The starting design was a helical minibinder of 82 residues, modelled against the secreted chorismate mutase of Yersinia pestis.

Starting design: SSSGLSPEDEEEARIIKIMLSDDFAYAILRKIKKAAAKVGMSKEDEELYKKLKAALKKGASDEEMLEIARLYLKYKKKLAAQ

Target: QQCGQTAPLINERLSYMKDVAGYKAENHLPIEDRIQEEKVINSAMAQAESLGLNGESIKPLMVAQINAAKAIQYRYRADWLSQPEPGWQPKPLDDVRANIGELSTKILEQIAEELKTCKPAEMGDKAHFINTIRQHNLTSADVEAIFSTFNQVKLK

Computed backbone of the complex, before any changes:
Amino acid sequence: QQCGQTAPLINERLSYMKDVAGYKAENHLPIEDRIQEEKVINSAMAQAESLGLNGESIKPLMVAQINAAKAIQYRYRADWLSQPEPGWQPKPLDDVRANIGELSTKILEQIAEELKTCKPAEMGDKAHFINTIRQHNLTSADVEAIFSTFNQVKLK
Amino acid sequence: SSSGLSPEDEEEARIIKIMLSDDFAYAILRKIKKAAAKVGMSKEDEELYKKLKAALKKGASDEEMLEIARLYLKYKKKLAAQ
């Protein structure tokens, strides 16, 4: 159970992107925020270094996850133009953002642990990622980019 | 009072501050609240917590992010001493 657990954590983090899109829609906020995205990348690289990961090797994975998250949000915003959900409300922002922050750290911790203790076959192949990372408005191409960049992550 | 961090703890707070994105700061505030539920929180620290949470919603400054890191270290230590 300790191996092959990175994909489920990534899936759980992405499960909050509907709520993020809803908050941004309600508050007339743009989905893309390049300054905040750079902060997320730099934070992840610094956290990765503290966990024994090569921080530069984590950057492509962070970009892939950000792109997948934005894609989900844009696709929901497009959906809502013709198919509004008047009875639906996003979860409270404080909880959503805290959950995303905790999962972002858990993902890095899990990768560091798996690279130290798991055989490569136990960490999951492309099919495992595609079958595990499943969200409405997320495509297999998005998940393939996550898997490809996950494979680039290295220990220091 | 507002003093209390050793030079080592001030350096650790600066390192934590470098790691703070907005989402991570929300996660840290939640950890502070959970620790406070177990070990208690002074009225002064409760007011500080409320101010920092409001600041984060508006876009916290570098100094406010550092204060979040300091408060986290304070309550992490109080919890560990329990």

The structures were computed and the effect of each change was inferred from those predictions; nothing was measured.

The binder lay across two helical stretches of the target. Its M19, at the end of helix 1, and the following loop faced target residues Q36 to Q47. Helix 2 ran mainly along target residues D94 to E102, and helix 3 offered K53 and K57 to the target's D94.

The first step, K53R, changed a lysine that rested against the target's D94 and formed a salt bridge with it. The model predicted essentially unaltered binding. Arginine kept the salt bridge, suggesting that either positive side chain served here, and the starting design remained the current lead.

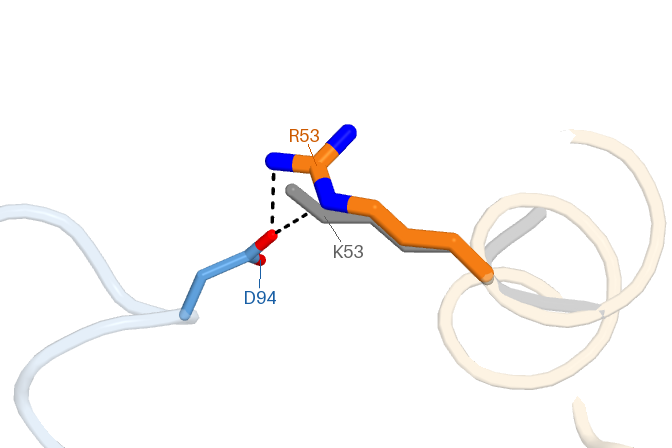
K53R beside the target's D94, with the old side chain in gray, the new one in orange and the target residue in blue. In every panel, a dashed line is a polar contact in that particular model; the text follows the consensus of the predictions, so the two can differ.

Next, Y26N replaced a helix 2 tyrosine that lay against target residues D94, R97 and A98. With it, the binder was expected to bind less tightly, so the tyrosine stayed. Asparagine reached the same residues, but probably covered them less well than an aromatic ring. The binder's D23 also lost its salt bridge to the target's R97.

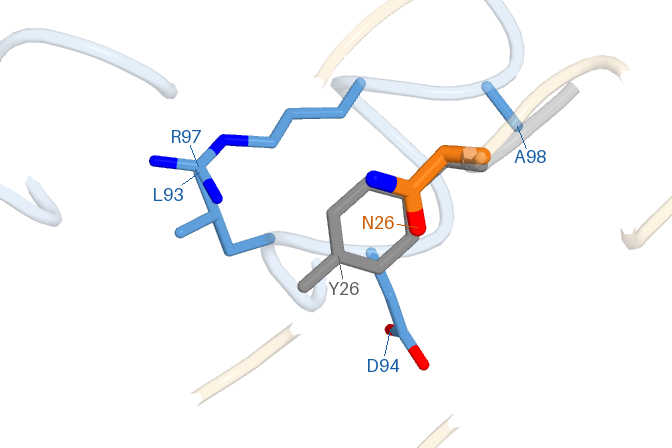
Y26N with target residues L93, D94, R97 and A98.

S21D changed a loop serine that touched the target's V40. Swapping it in was predicted to make a far stronger binder, and this became the current lead. Aspartate retained that contact, leaned on the target's K39 and hydrogen-bonded to its Q36. A short acidic side chain plausibly suited a site offering both a hydrogen-bond donor and a nearby positive charge.

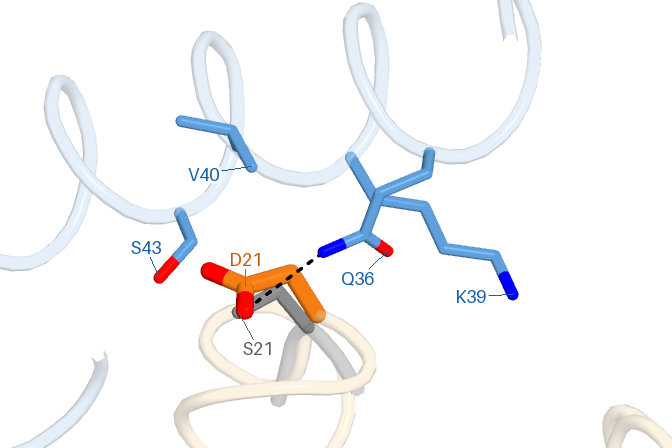
S21D alongside the target's Q36, K39, V40 and S43.

M19L/D21W/A27S altered three interface positions. M19 had met target residues S43, A46 and Q47; D21 had met Q36, K39 and V40; and A27, in helix 2, had met A98 and G101. The model indicated greatly impaired binding, and the set was dropped. L19 and S27 preserved their predecessors' contacts, with S27 also reaching the target's E102, but W21 kept only K39. Losing the aspartate's charge and hydrogen bond was a possible cause, though this step did not isolate it.

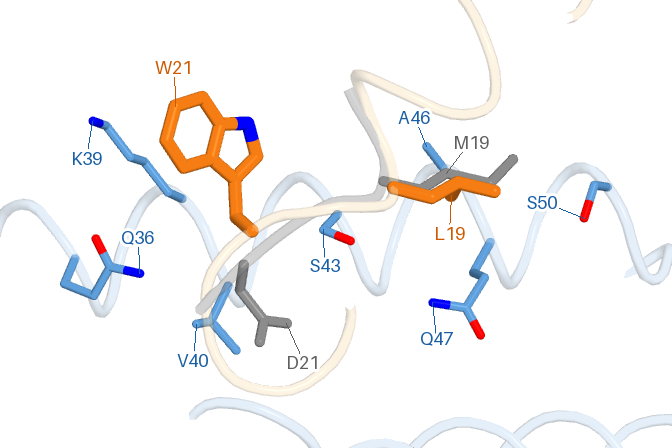
M19L and D21W with nearby target residues, including Q36, K39, S43 and Q47.

I18K replaced a helix 1 isoleucine that only grazed the target's S43 and A46. The binder was expected to bind more tightly with it, and the change joined S21D in the current lead. Lysine brushed those same target residues and N42, while the binder's M19 gained a backbone hydrogen bond to the target's Q47. A polar residue may have suited this rim better, but such faint contacts explained little.

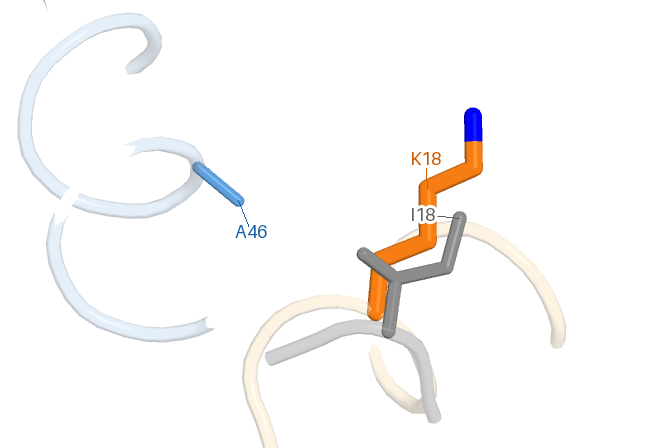
I18K next to the target's A46.

In L20P/R30K/K77E, the loop residue L20 had skimmed the target's S43, and K77, in helix 4, had no lasting target contact. R30, in helix 2, had rested on the target's A98, hydrogen-bonded to N99 and formed a salt bridge with E102. The swap left a far weaker predicted binder and was discarded. The model could not place it reliably, so no new contacts could be read. Proline might have distorted the loop, but the three effects were inseparable here.

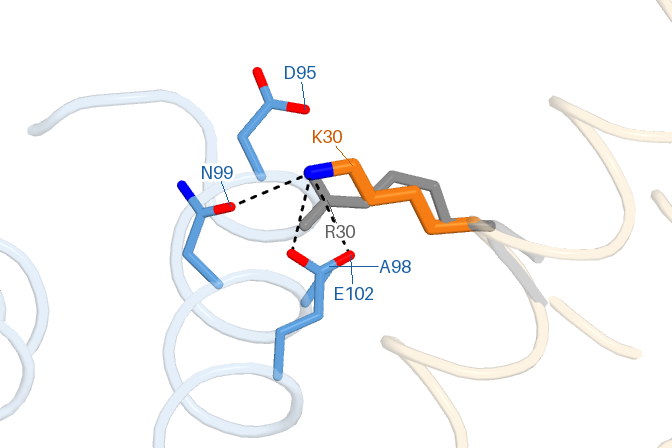
R30K, one of this step's three changes, with target residues D95, A98, N99 and E102.

R30K was then tried alone, replacing the arginine that engaged the target's A98, N99 and E102. The prediction was for greatly impaired binding, and arginine was retained. Lysine held only the E102 salt bridge, and the binder's D22 lost its bridge to the target's R97. Positive charge alone seemed insufficient: arginine's broad guanidinium group can serve several hydrogen-bond partners in a geometry that lysine cannot copy.

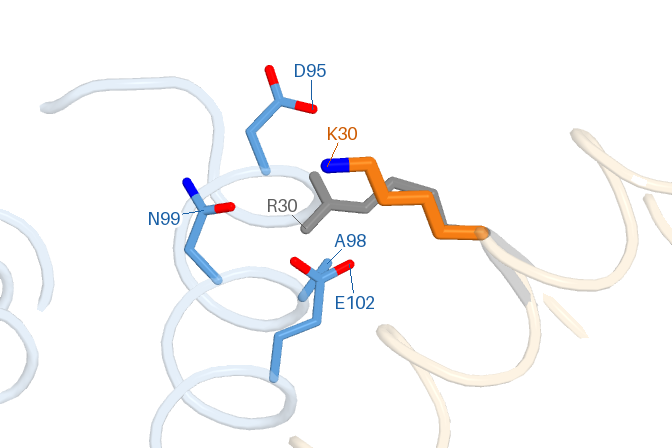
R30K as a single change, beside the target's D95, A98, N99 and E102.

I32V shortened a helix 2 residue that made no consistent contact with the target. The binder was expected to bind about as tightly, and the current lead stood. Valine likewise stayed clear of the target. The backbone hydrogen bond from binder M19 to target Q47 disappeared, suggesting that it mattered little by itself.

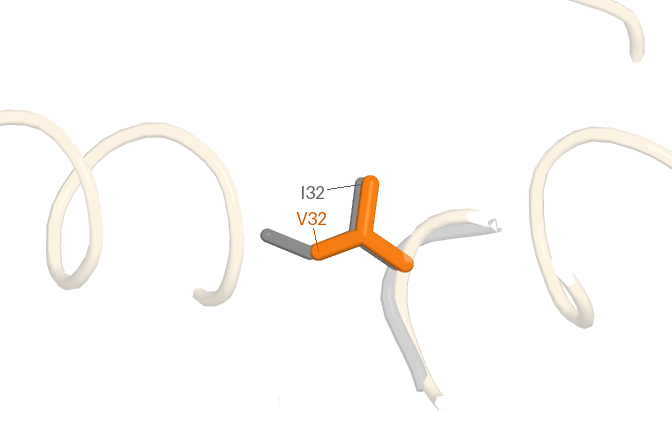
I32V, with no target residue close enough to be drawn.

I28A/A37K/Y75M changed two positions in helix 2 and one in helix 4, none in regular contact with the target. Together they were predicted to leave a weaker binder and were not kept. The new residues also stayed off the target, but contacts shifted elsewhere: the binder's F24, for example, came away from the target's Q47. Trimming large side chains may have disturbed the packing that positioned the binder's helices.

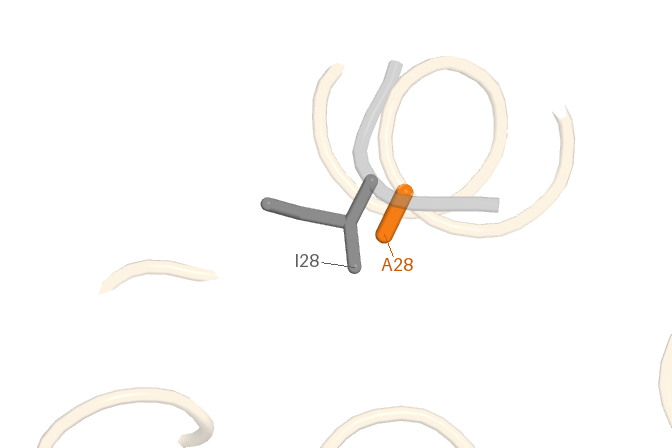
A close view of I28A, too far from the target for any of its residues to appear.

M65Q replaced a helix 4 methionine with no settled partner on the target. Modelled binding was essentially unaltered, and the change was left out. Glutamine just reached the target's K39. Binder D21 gained a hydrogen bond to target S43 while binder D23 lost its salt bridge to target R97, shifts that may have offset each other.

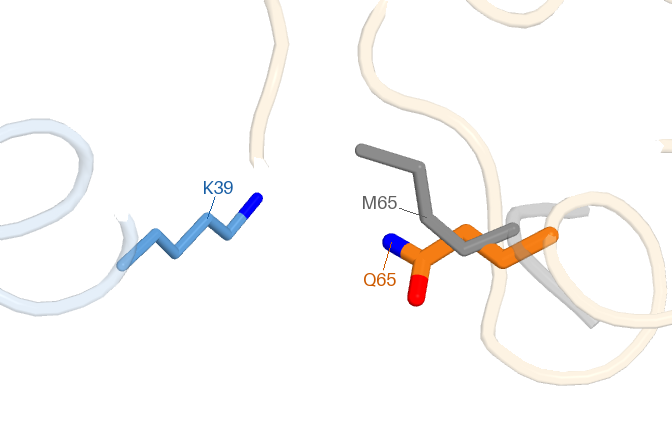
M65Q and the target's K39.

M19N/D22W/Y26D spanned both sides of the site. M19 had touched the target's A46 and Q47, with backbone hydrogen bonds to S43 and Q47. D22, in the loop, had engaged the target's Q36 and formed salt bridges with K39 and R97, while Y26 had covered D94, R97 and A98. With these changes, the binder was expected to bind far less tightly, and the current lead was kept. No trustworthy arrangement of the complex emerged. Removing nonpolar surface and salt bridges together, while putting an acid near the target's D94, was probably too disruptive.

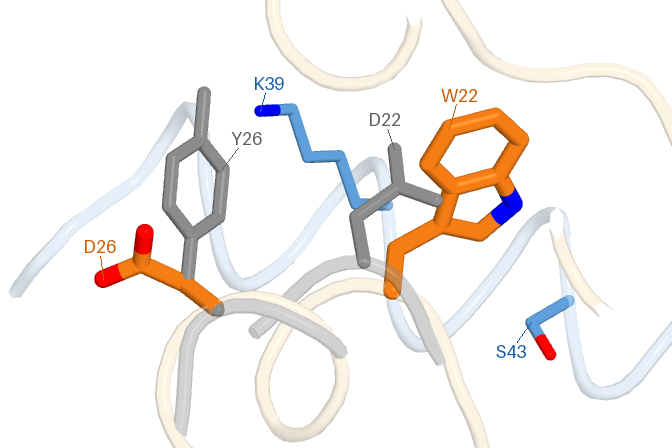
D22W and Y26D with the target's K39 and S43, the previous binder overlaid on the new arrangement.

D23E/F24N/A27W reworked the start of helix 2. D23 had touched the target's I100 and paired with its R97, F24 had rested on Q47, and A27 on A98 and G101. Swapping in all three gave a slightly stronger predicted binder, which became the current lead. E23 still touched R97 and I100 but moved its salt bridge to the target's R13. N24 hydrogen-bonded to the target's S43 and touched G101, and W27 spread across A98, G101, E102 and T105. The wider coverage or new polar contacts may have helped, though no single change could be credited.

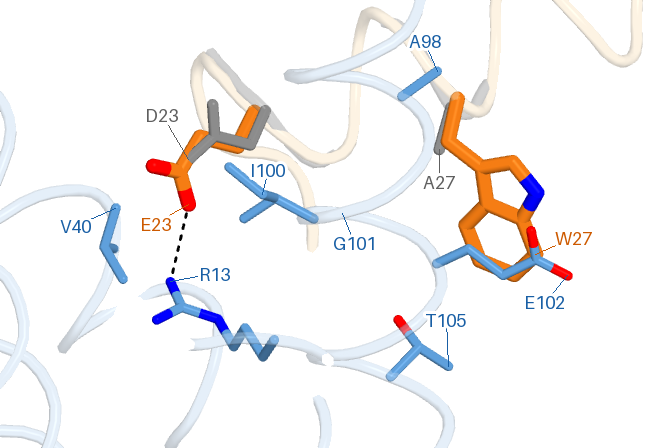
D23E and A27W among target residues including R13, A98, I100, G101, E102 and T105.

D22Y replaced the loop aspartate, which in this lead touched only the target's Q36. The model reported essentially unaltered binding, so aspartate stayed. Tyrosine lay against target residues Q36, V40 and R97, but the binder's M19 and N24 both lost their hydrogen bonds to the target's S43. The added packing may simply have balanced those losses.

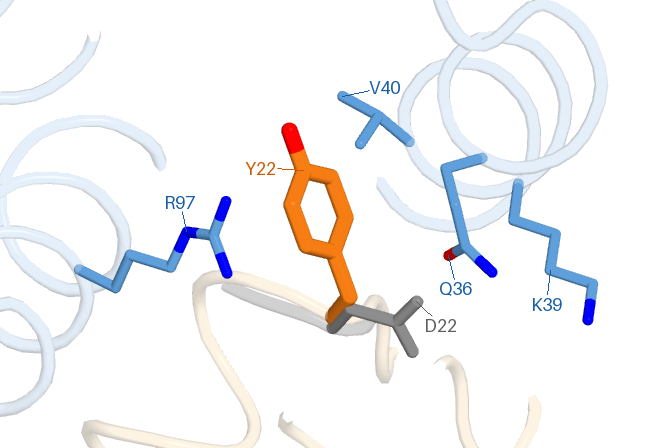
D22Y with the target's Q36, K39, V40 and R97.

E23D restored the original residue in place of the glutamate that paired with the target's R13 and touched R97 and I100. The binder was expected to bind slightly more tightly, and the change was kept. Aspartate regained the R97 salt bridge, stayed against I100 and hydrogen-bonded to the target's Q36. The shorter acid apparently fitted better, implying that the earlier gain had come from F24N, A27W or both.

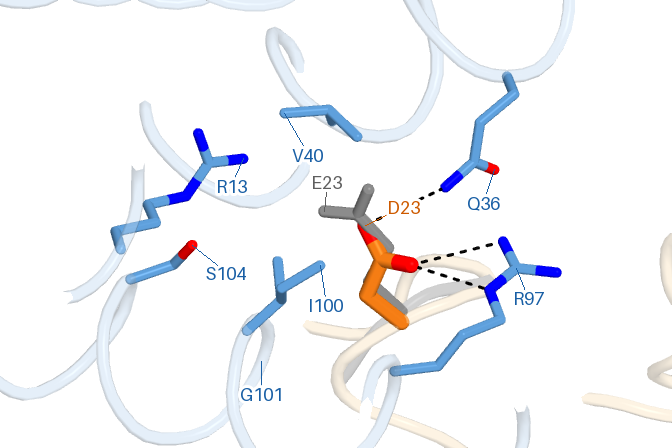
E23D and surrounding target residues, including R13, Q36, R97 and I100.

That design was the best overall. It carried I18K/S21D/F24N/A27W, had a confidently modelled interface and was predicted to bind far better than the starting design.

Final design: SSSGLSPEDEEEARIIKKMLDDDNAYWILRKIKKAAAKVGMSKEDEELYKKLKAALKKGASDEEMLEIARLYLKYKKKLAAQ

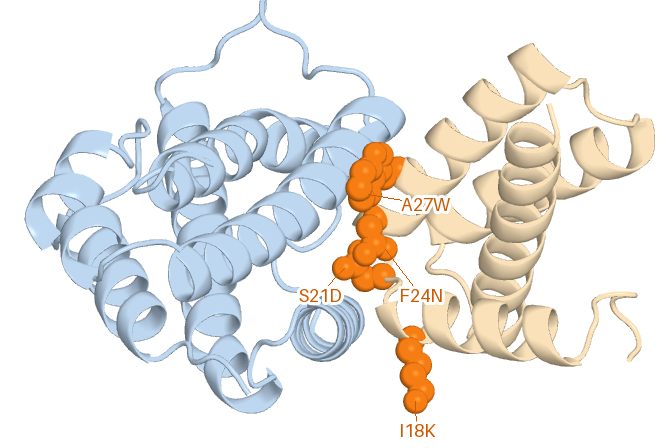
The whole final complex, with the target in pale blue, the binder in pale orange and the side chains that differ from the start as orange spheres.

The predictions favored a binder that met the target's Q36, K39 and R97 with short acidic side chains. Aspartate at binder position 21 gave the largest predicted gain, although its hydrogen bond to Q36 did not persist in the final model. Aspartate was slightly preferred to glutamate at 23, while 22 tolerated tyrosine. Along the target's D94 to T105, the predictions favored tyrosine at binder position 26 and arginine at 30, whose hydrogen bond to the target's N99 survived to the end. The binder's N24 and W27 were supported only as a pair. Lysine was preferred to isoleucine at 18, either lysine or arginine served at 53, and M19 stayed at the interface but was never changed alone. The changes to avoid were lysine at 30 and a small polar residue at 26. Less certainly, because they came only in combinations, the predictions also argued against tryptophan at 21, proline in the loop and shrinking large residues that lay outside the interface.